The target is an archaeal transcription regulator PadR N-terminal domain-containing protein.

Target sequence: MPDTTRYKYIGHPIRLMSRVPDSEECCPPSCCDMRGMLSFQILWELSKKPMNGQELARRIAERRGSRPTPGTIYPALRDLAVRKLIDGTSDGKQVVYTLTETGKQGLVEARRYFYHAFGDIFEDCKTSHSV

Starting nanobody, numbered sequentially along the chain: EVQLVESGGGLVQPGGSLRLSCAASGRIPITYAMGWYRQAPGKGRELVAGIRALSGRTGYADSVKGRFTISRDNAKNTLYLQMNSLRPEDTAVYYCAFEEIRIGVTEVDFKNYWGQGTLVTVSS

The two are predicted to dock like this:
Amino acid sequence: MPDTTRYKYIGHPIRLMSRVPDSEECCPPSCCDMRGMLSFQILWELSKKPMNGQELARRIAERRGSRPTPGTIYPALRDLAVRKLIDGTSDGKQVVYTLTETGKQGLVEARRYFYHAFGDIFEDCKTSHSV
Amino acid sequence: EVQLVESGGGLVQPGGSLRLSCAASGRIPITYAMGWYRQAPGKGRELVAGIRALSGRTGYADSVKGRFTISRDNAKNTLYLQMNSLRPEDTAVYYCAFEEIRIGVTEVDFKNYWGQGTLVTVSS
């Protein structure tokens, strides 16, 4: 019986062990400006389900540690809608956004680019129990 | 689509060395990892050495650590396996493999591409 757990296996996903506390260390770092990529995050969140701008802002805040202001998020949503990457549908009280087919294609291209640009930064993460 | 051609196999005495090459041509996919597998007569194909495409991090089977070195030349789209201190049990057909990472809207999956193999025989 082969023991594949003892070999470095081609194609084996890197096991990531999170050592980051959920609440205190979810703040933007002081070392560098990490505020970019809002449109990418919007497209990614909308790939999961349709939602309005307030829910988008909340979900992005959970990941970034700071909430995008209305003056930041709504211009980004308007730009994405003008570019036909998302659709907004009003129900009278709120606008619910969805990805278009063009938006889905754009998200695939953006995810591929992000993987190429950043995909290796987690390969050097050490496990806490590697003695 | 990508084509992989191995070369450098042959007959060598125990303790000798060989260097395998794998030339990649055609449309090279977004690659997660590249590696060398081997298959001895009557046995299954096993991973020998791998290298992660973005970071260059390497890994080896325990049976070859310290003797084999995987490397690559991105300008030539070529993967190498330097095999030193060869033993009769290293006798096998050696295969080059590329693992594509396929990224969709929300999904990720992987597809392997294989060369035809090159025979390495270690015999006195």

All structures and binding effects described here are computed, and none has been measured.

The first variant combines G35N in CDR1 with I103V and V105L in CDR3, and computed binding drops sharply. In the starting binder, Ile103 lies against the target's Arg111, Arg112 and Tyr115, while Val105 rests on target Lys104 and Val108 and hydrogen-bonds to Arg111 through its backbone. Gly35 has no lasting contact. The variant cannot be placed reliably on the target, so either the reshaped CDR3 or the new side chain at 35 could be responsible.

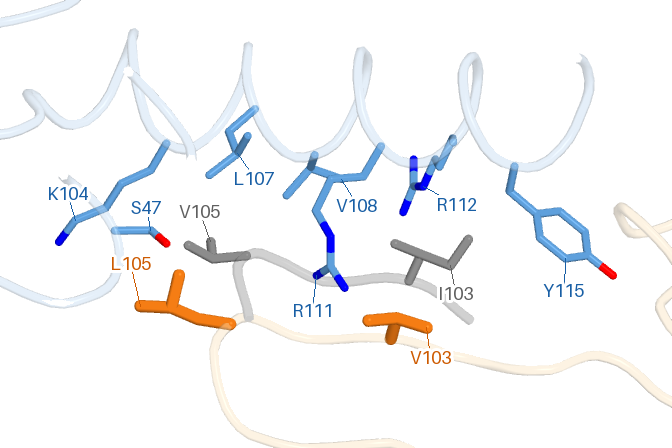
V105L and I103V, laid onto the earlier pose near target Lys104, Val108, Arg111, Arg112 and Tyr115, with old side chains gray, new ones orange and target residues blue. Here and below, any dashes link polar atoms that lie close in one sampled model; the text goes by what most predictions agree on, which may be fewer bonds.

T106R, a single replacement in CDR3, outperforms the starting design in silico. Thr106 reaches only the target's Ser47, whereas the arginine, in a shifted pose, spans Trp44, Ser47 and Lys48. Its length probably helps, and a flat guanidinium group is a good partner for a tryptophan ring, which may offset having a lysine nearby. This becomes the best design so far.

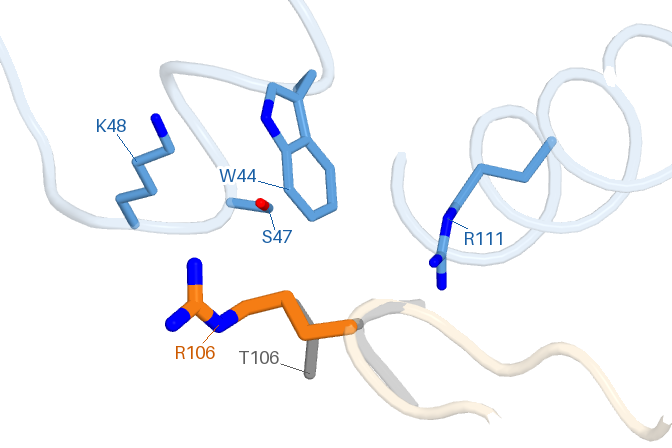
T106R beside target Trp44, Ser47 and Lys48.

Adding T31P, G35F, L54M and R106K gives a far poorer predicted binder, with no dependable binding mode. Before the change, binder Thr31 and Gly35 only graze target Tyr115 and Ile10, respectively, and Leu54 in CDR2 sits against Tyr115 and Gly119. Lysine keeps the charge of Arg106 but lacks its planar group, proline constrains CDR1, and phenylalanine needs much more room than glycine. These effects cannot be separated here.

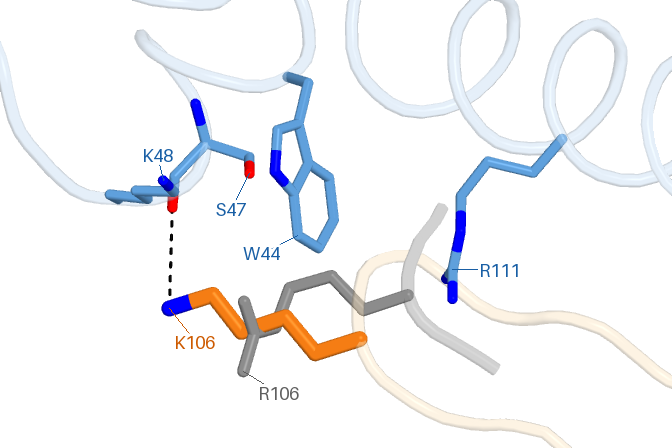
R106K with target Trp44, Ser47 and Lys48.

The combination of I30D, Y32Q and S55R is predicted to diminish binding greatly. All three binder positions touch the target: Ile30 leans on Arg112 and Tyr115, Tyr32 hydrogen-bonds to the backbone of His12, and Ser55 hydrogen-bonds to Glu123. The new charges look complementary to Arg112 and Glu123, yet no credible complex emerges. Charge matching may be poor compensation for lost nonpolar surface and a close polar fit.

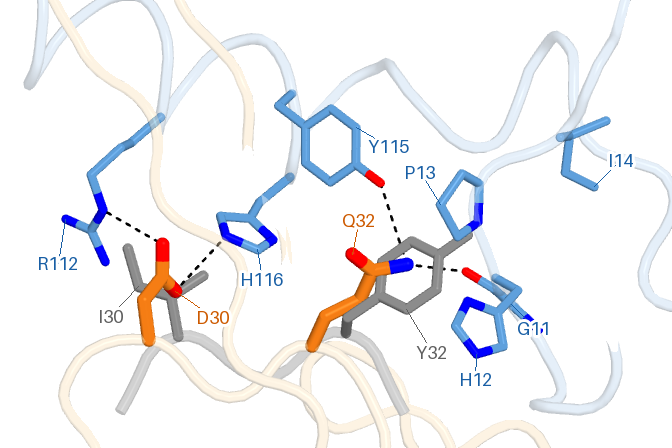
Y32Q and I30D near target His12, Arg112 and Tyr115.

With R106Y alone, computed binding goes down steeply. The contacts of binder Arg106 with target Trp44, Ser47 and Lys48 give way to an uncertain pose. Tyrosine might seem a natural neighbour for tryptophan, but its rigid ring perhaps fits badly where a flexible arginine or the original small threonine can settle.

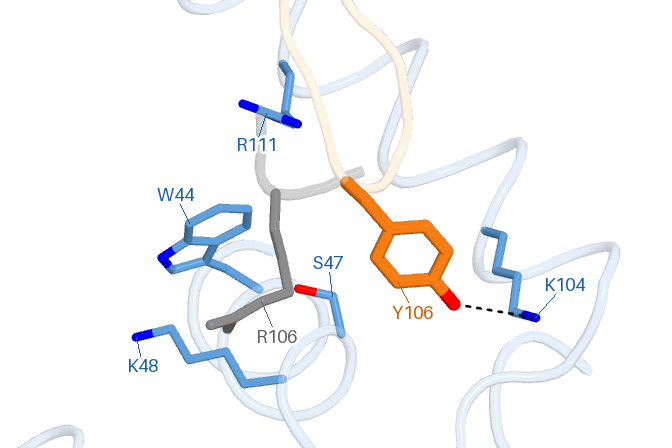
R106Y next to target Trp44, Ser47 and Lys48.

S55P in CDR2 is expected to reduce affinity severely. Binder Ser55 hydrogen-bonds to target Glu123, and proline has neither a hydroxyl nor a backbone NH to donate. It also restricts the loop's conformation, which may be why the whole placement becomes unreliable.

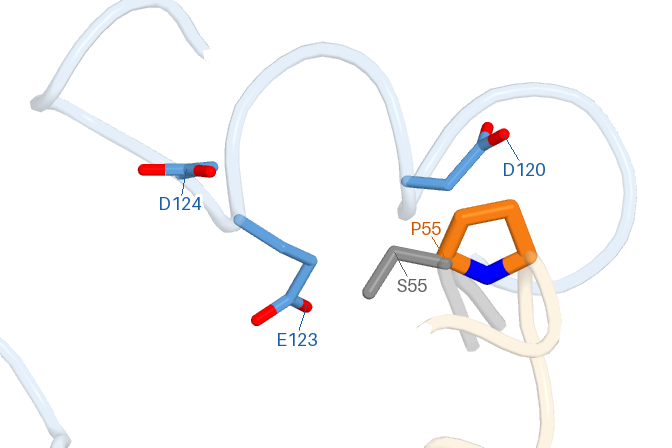
S55P near target Asp120, Glu123 and Asp124.

A variant carrying R57N, G104Q, V105R and F110W underperforms badly in silico. In the best design so far, Arg57 hydrogen-bonds to the backbone of target Glu123, the backbones of Gly104 and Val105 both engage target Arg111, and Phe110 makes no regular contact. The variant has no well-defined pose. An arginine at 105 would bring positive charge toward target Lys104 and Arg111, a plausible problem, though it is not tested alone.

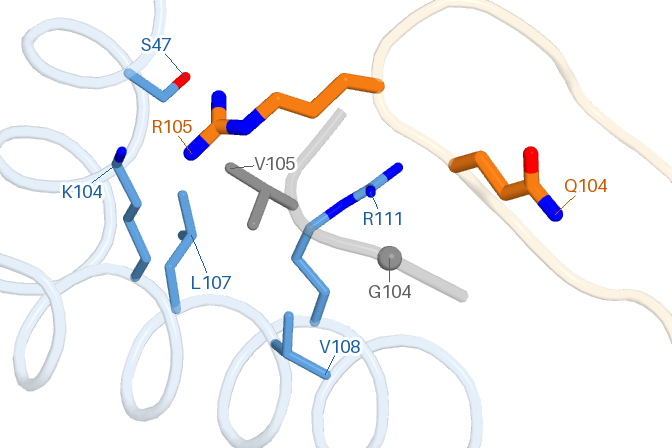
V105R and G104Q, laid onto the earlier pose beside target Lys104, Val108 and Arg111.

Together, A33W, R52K, R57Y and F98L are predicted to boost binding. The pose shifts, and binder Tyr57 lies against Asp124 and Cys125 in a target loop, where Arg57 had a hydrogen bond to the Glu123 backbone. Lys52 still touches Glu123 but gives up the arginine's salt bridge and its contacts with target Gly11 and His12. Trp33 loses the alanine's contact with Ile10, and position 98 stays clear of the target. The broad tyrosine ring is a possible source of the gain, but the credit belongs to the set, and all four replacements are carried forward.

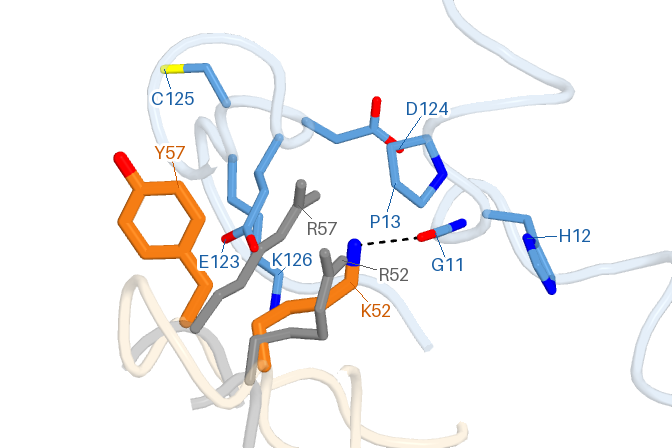
R57Y and R52K with target Gly11, His12, Glu123, Asp124 and Cys125.

Computed binding goes down with Y32R, W33A and I101L. Binder Arg32 keeps the tyrosine's contacts with target Gly11 and Pro13 but loses His12, Ala33 regains Ile10, and Leu101 meets Tyr115 as the isoleucine did. The pose also moves, taking binder Ile103 away from Tyr115. The restored alanine contact does not appear to make up for the other changes.

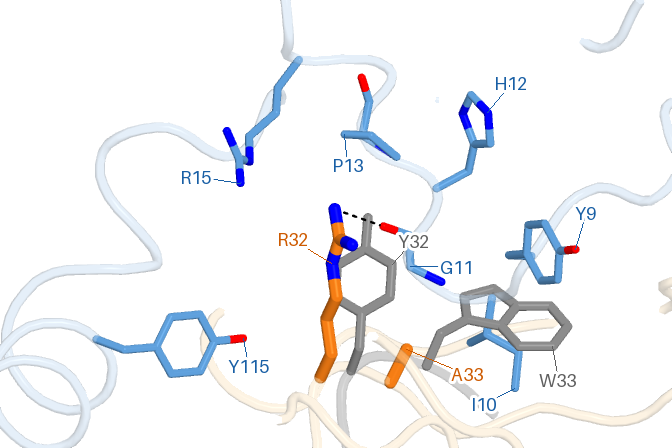
Y32R and W33A near target Ile10, Gly11, His12 and Pro13.

The next variant, with W33A, V105P and R106T, is a much poorer predicted binder and has no trustworthy placement. Binder Trp33 has no persistent contact to lose at this stage, but returning to threonine at 106 undoes the reach to target Trp44 and Lys48. Proline at 105 may also distort the backbone that hydrogen-bonds to target Arg111.

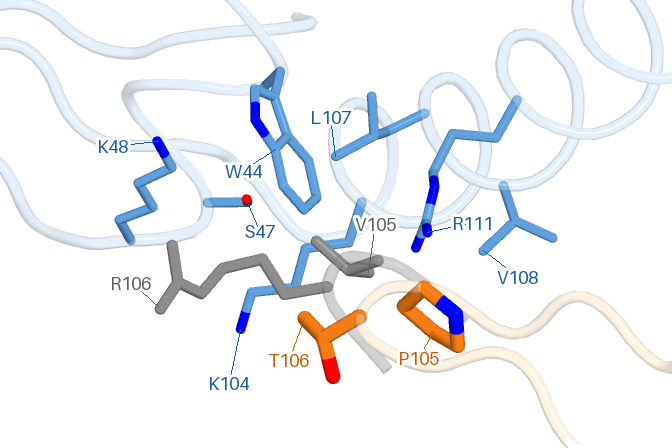
V105P and R106T with target Trp44, Ser47, Lys48, Lys104 and Arg111.

Leucine at three positions, through S55L, I101L and R106L, is expected to reduce affinity greatly. No convincing complex forms. Leucine cannot reproduce the hydrogen bond from binder Ser55 to target Glu123, and it is shorter than Arg106 and nonpolar. The swap at 101, beside target Tyr115, is chemically the mildest, though its own effect is unknown.

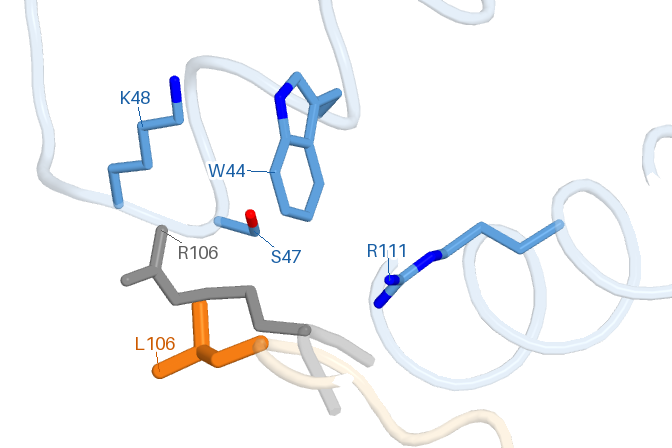
R106L beside target Trp44, Ser47 and Lys48.

I30N, Y32R and K52R together underperform the best design so far in silico. In a shifted pose, binder Asn30 keeps target Tyr115 but loses Arg112, and Arg32 merely brushes Tyr115, leaving the Gly11 to Pro13 stretch that the tyrosine covered. Arg52 adds a hydrogen bond to the backbone of target Asp124, but the losses in CDR1 seem to outweigh it.

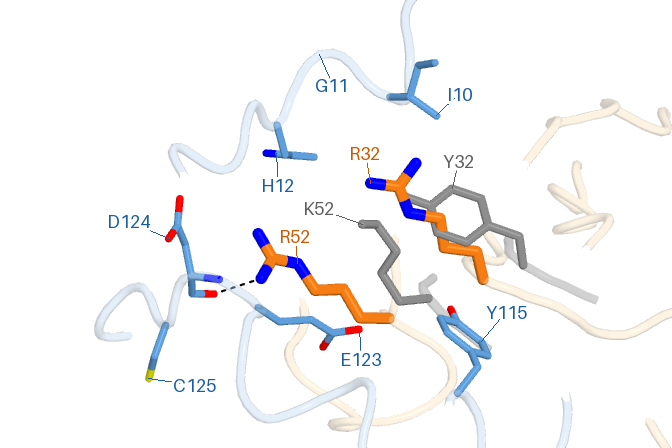
K52R and Y32R near target Gly11, His12, Tyr115, Glu123 and Asp124.

P29D, E99R and I101M together are expected to enhance affinity. Binder Asp29 forms a salt bridge with target Arg112, where proline made no lasting contact, and Ile30 stays in place beside it. Arg99 trades the glutamate's hydrogen bond to His12 for contact with the target's terminal Val131, and Met101 remains against Tyr115. As the pose adjusts, binder Trp33 gains Val131 and Leu54 gains His116, while binder Leu47 leaves Val131 and Ile103 leaves Tyr115. The salt bridge is an appealing explanation, although it is not isolated. This variant is now the best design so far.

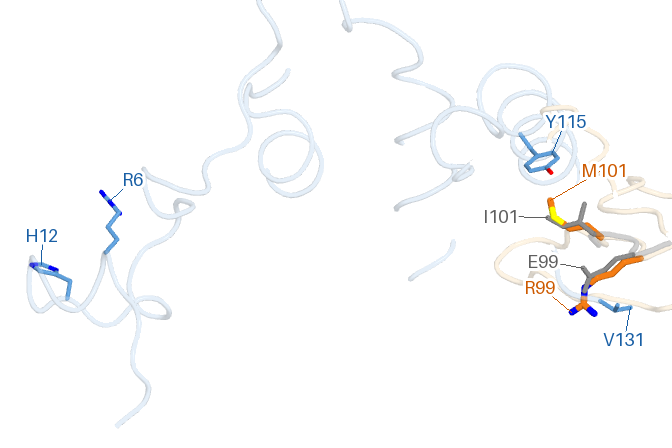
E99R and I101M with target His12, Tyr115 and Val131.

With Y32D, G50L and I103T, computed binding falls a long way. Binder Tyr32 by now only skims target Tyr115, and aspartate there puts a negative charge close to target Glu123. Thr103 makes just glancing contact with Val108, Arg111 and Arg112, whereas isoleucine sat firmly against both arginines. Leu50 hardly reaches target His129, and Arg99 loses Val131. Repulsion and looser packing probably both contribute.

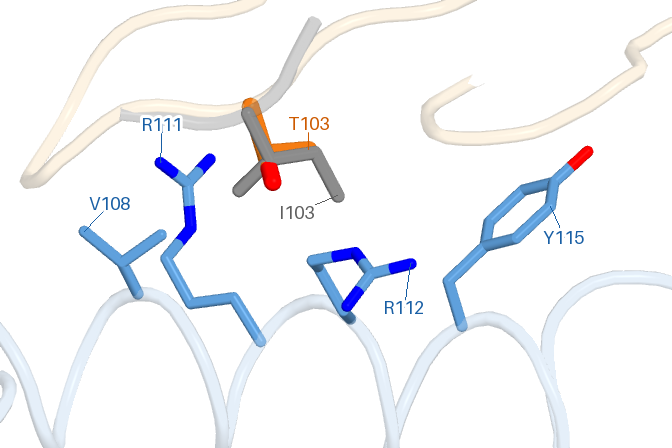
I103T against target Val108, Arg111 and Arg112.

A variant with I30L, S55G, T58I and G59A is a poorer predicted binder. Binder Leu30 preserves the contacts with target Arg112 and Tyr115, Ile58 stays away from the target, and position 59 exchanges a faint touch on His129 for one on Tyr7. Gly55 loses the hydrogen bond to Glu123, and Tyr57 loses Asp124. Lys52 gains a salt bridge with Glu123, but the weaker hold elsewhere in CDR2 may matter more.

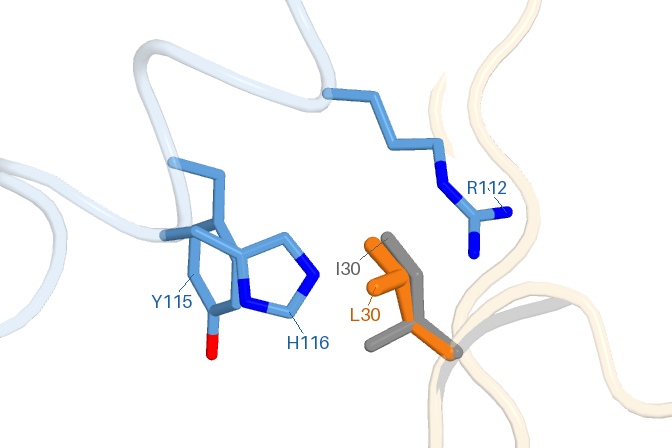
I30L beside target Arg112, Tyr115 and His116, with the old binder laid onto the new pose.

Y57R, I103V and G104T are predicted to diminish binding markedly. The binder adopts a different pose, in which Arg57 pairs with target Asp120 in place of the tyrosine's contacts along Glu123, Asp124 and Cys125. Val103 still meets both target arginines and adds Val108, and Thr104 keeps the backbone hydrogen bond to Arg111. These reasonable-looking contacts do not explain a loss of this size.

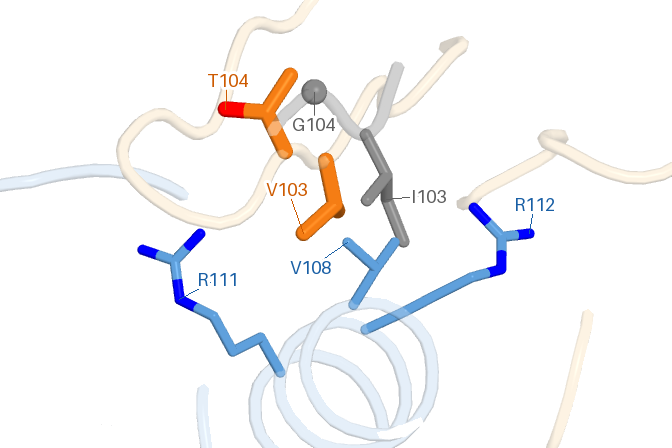
I103V and G104T near target Val108, Arg111 and Arg112, with the old binder laid onto the new pose.

On its own, L54H underperforms in silico. Binder Leu54 fits against Tyr115, His116, Gly119 and Asp120 on a target helix. Histidine adds hydrogen bonds to the backbone of Tyr115 and His116 but loses Gly119, and target Val131 moves from binder Arg99 to Tyr37, Asn112 and Trp114. A nonpolar side chain may suit this spot better, since a polar ring must shed water to fit there.

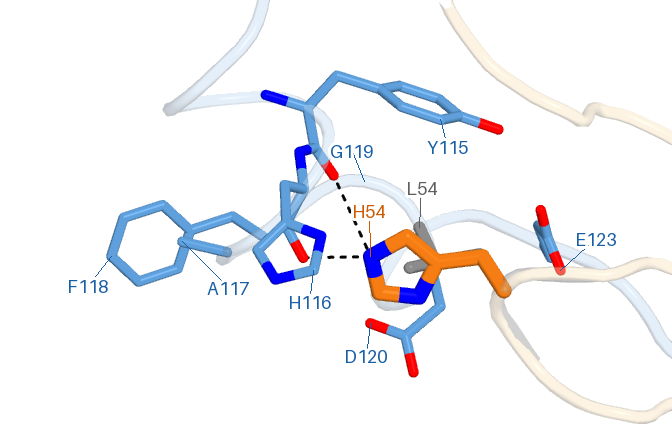
L54H with target Tyr115, His116, Gly119 and Asp120, with the old binder laid onto the new pose.

I103R gives a far poorer predicted binder, with no reliable pose. Binder Ile103 lies against target Arg111 and Arg112, presumably using the hydrocarbon parts of their side chains. Another arginine there would add bulk and positive charge to an already positive patch, a likely reason for the result.

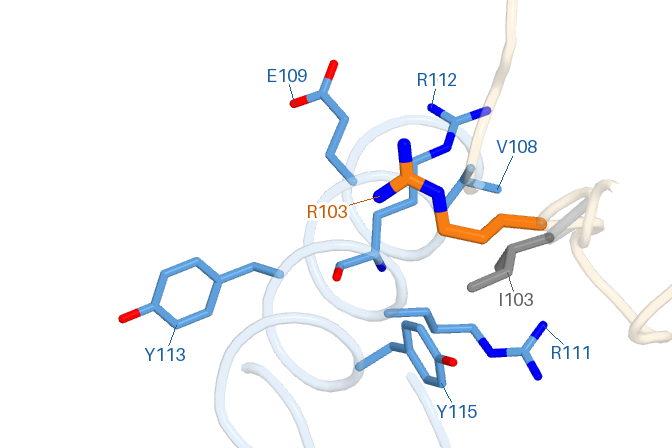
I103R, laid onto the earlier pose near target Arg111, Arg112 and Tyr115.

The best design overall carries P29D, A33W, R52K, R57Y, F98L, E99R, I101M and T106R. It is a far better predicted binder than the start, and its interface is modelled with confidence.

Final sequence: EVQLVESGGGLVQPGGSLRLSCAASGRIDITYWMGWYRQAPGKGRELVAGIKALSGYTGYADSVKGRFTISRDNAKNTLYLQMNSLRPEDTAVYYCALREMRIGVREVDFKNYWGQGTLVTVSS

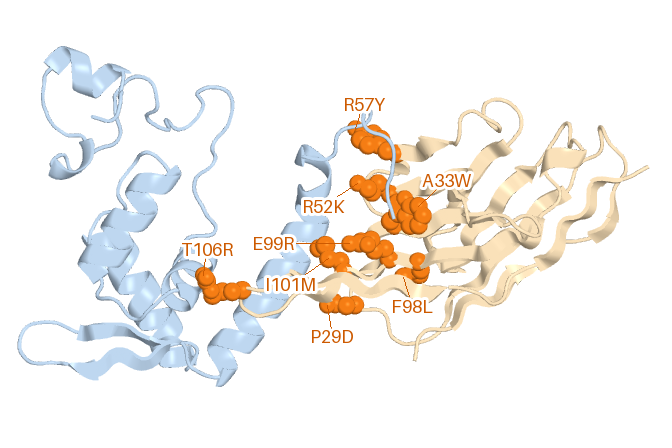
The final complex, with the target pale blue, the binder pale orange and side chains that differ from the start as orange spheres.

The predictions favor a binder that covers the target helix bearing Arg111, Arg112 and Tyr115 with nonpolar side chains: Ile30, Leu54, Met101, Ile103 and Val105. The binder backbone at 104, 105 and 107 hydrogen-bonds to Arg111, so the shape of CDR3 seems worth preserving. Arginine at 106, reaching target Trp44, Ser47 and Lys48, is the one gain established by a single replacement. The target's acidic loop appears to suit a small hydrogen-bond donor at 55, for Glu123, and an aromatic ring at 57. Asp29 opposite target Arg112, and Trp33 and Arg99 joining framework Tyr37 around Val131, complete the interface, though these replacements, like Tyr57, are supported only in combination.

Single replacements argue against tyrosine at 106, proline at 55, histidine at 54 and arginine at 103. The combined variants suggest, less firmly, avoiding an acid at 32, polar residues at 30, smaller side chains at 103, and added bulk or proline at 104 and 105. Throughout, the predictions favor keeping this close fit over trading it for an extra hydrogen bond or salt bridge.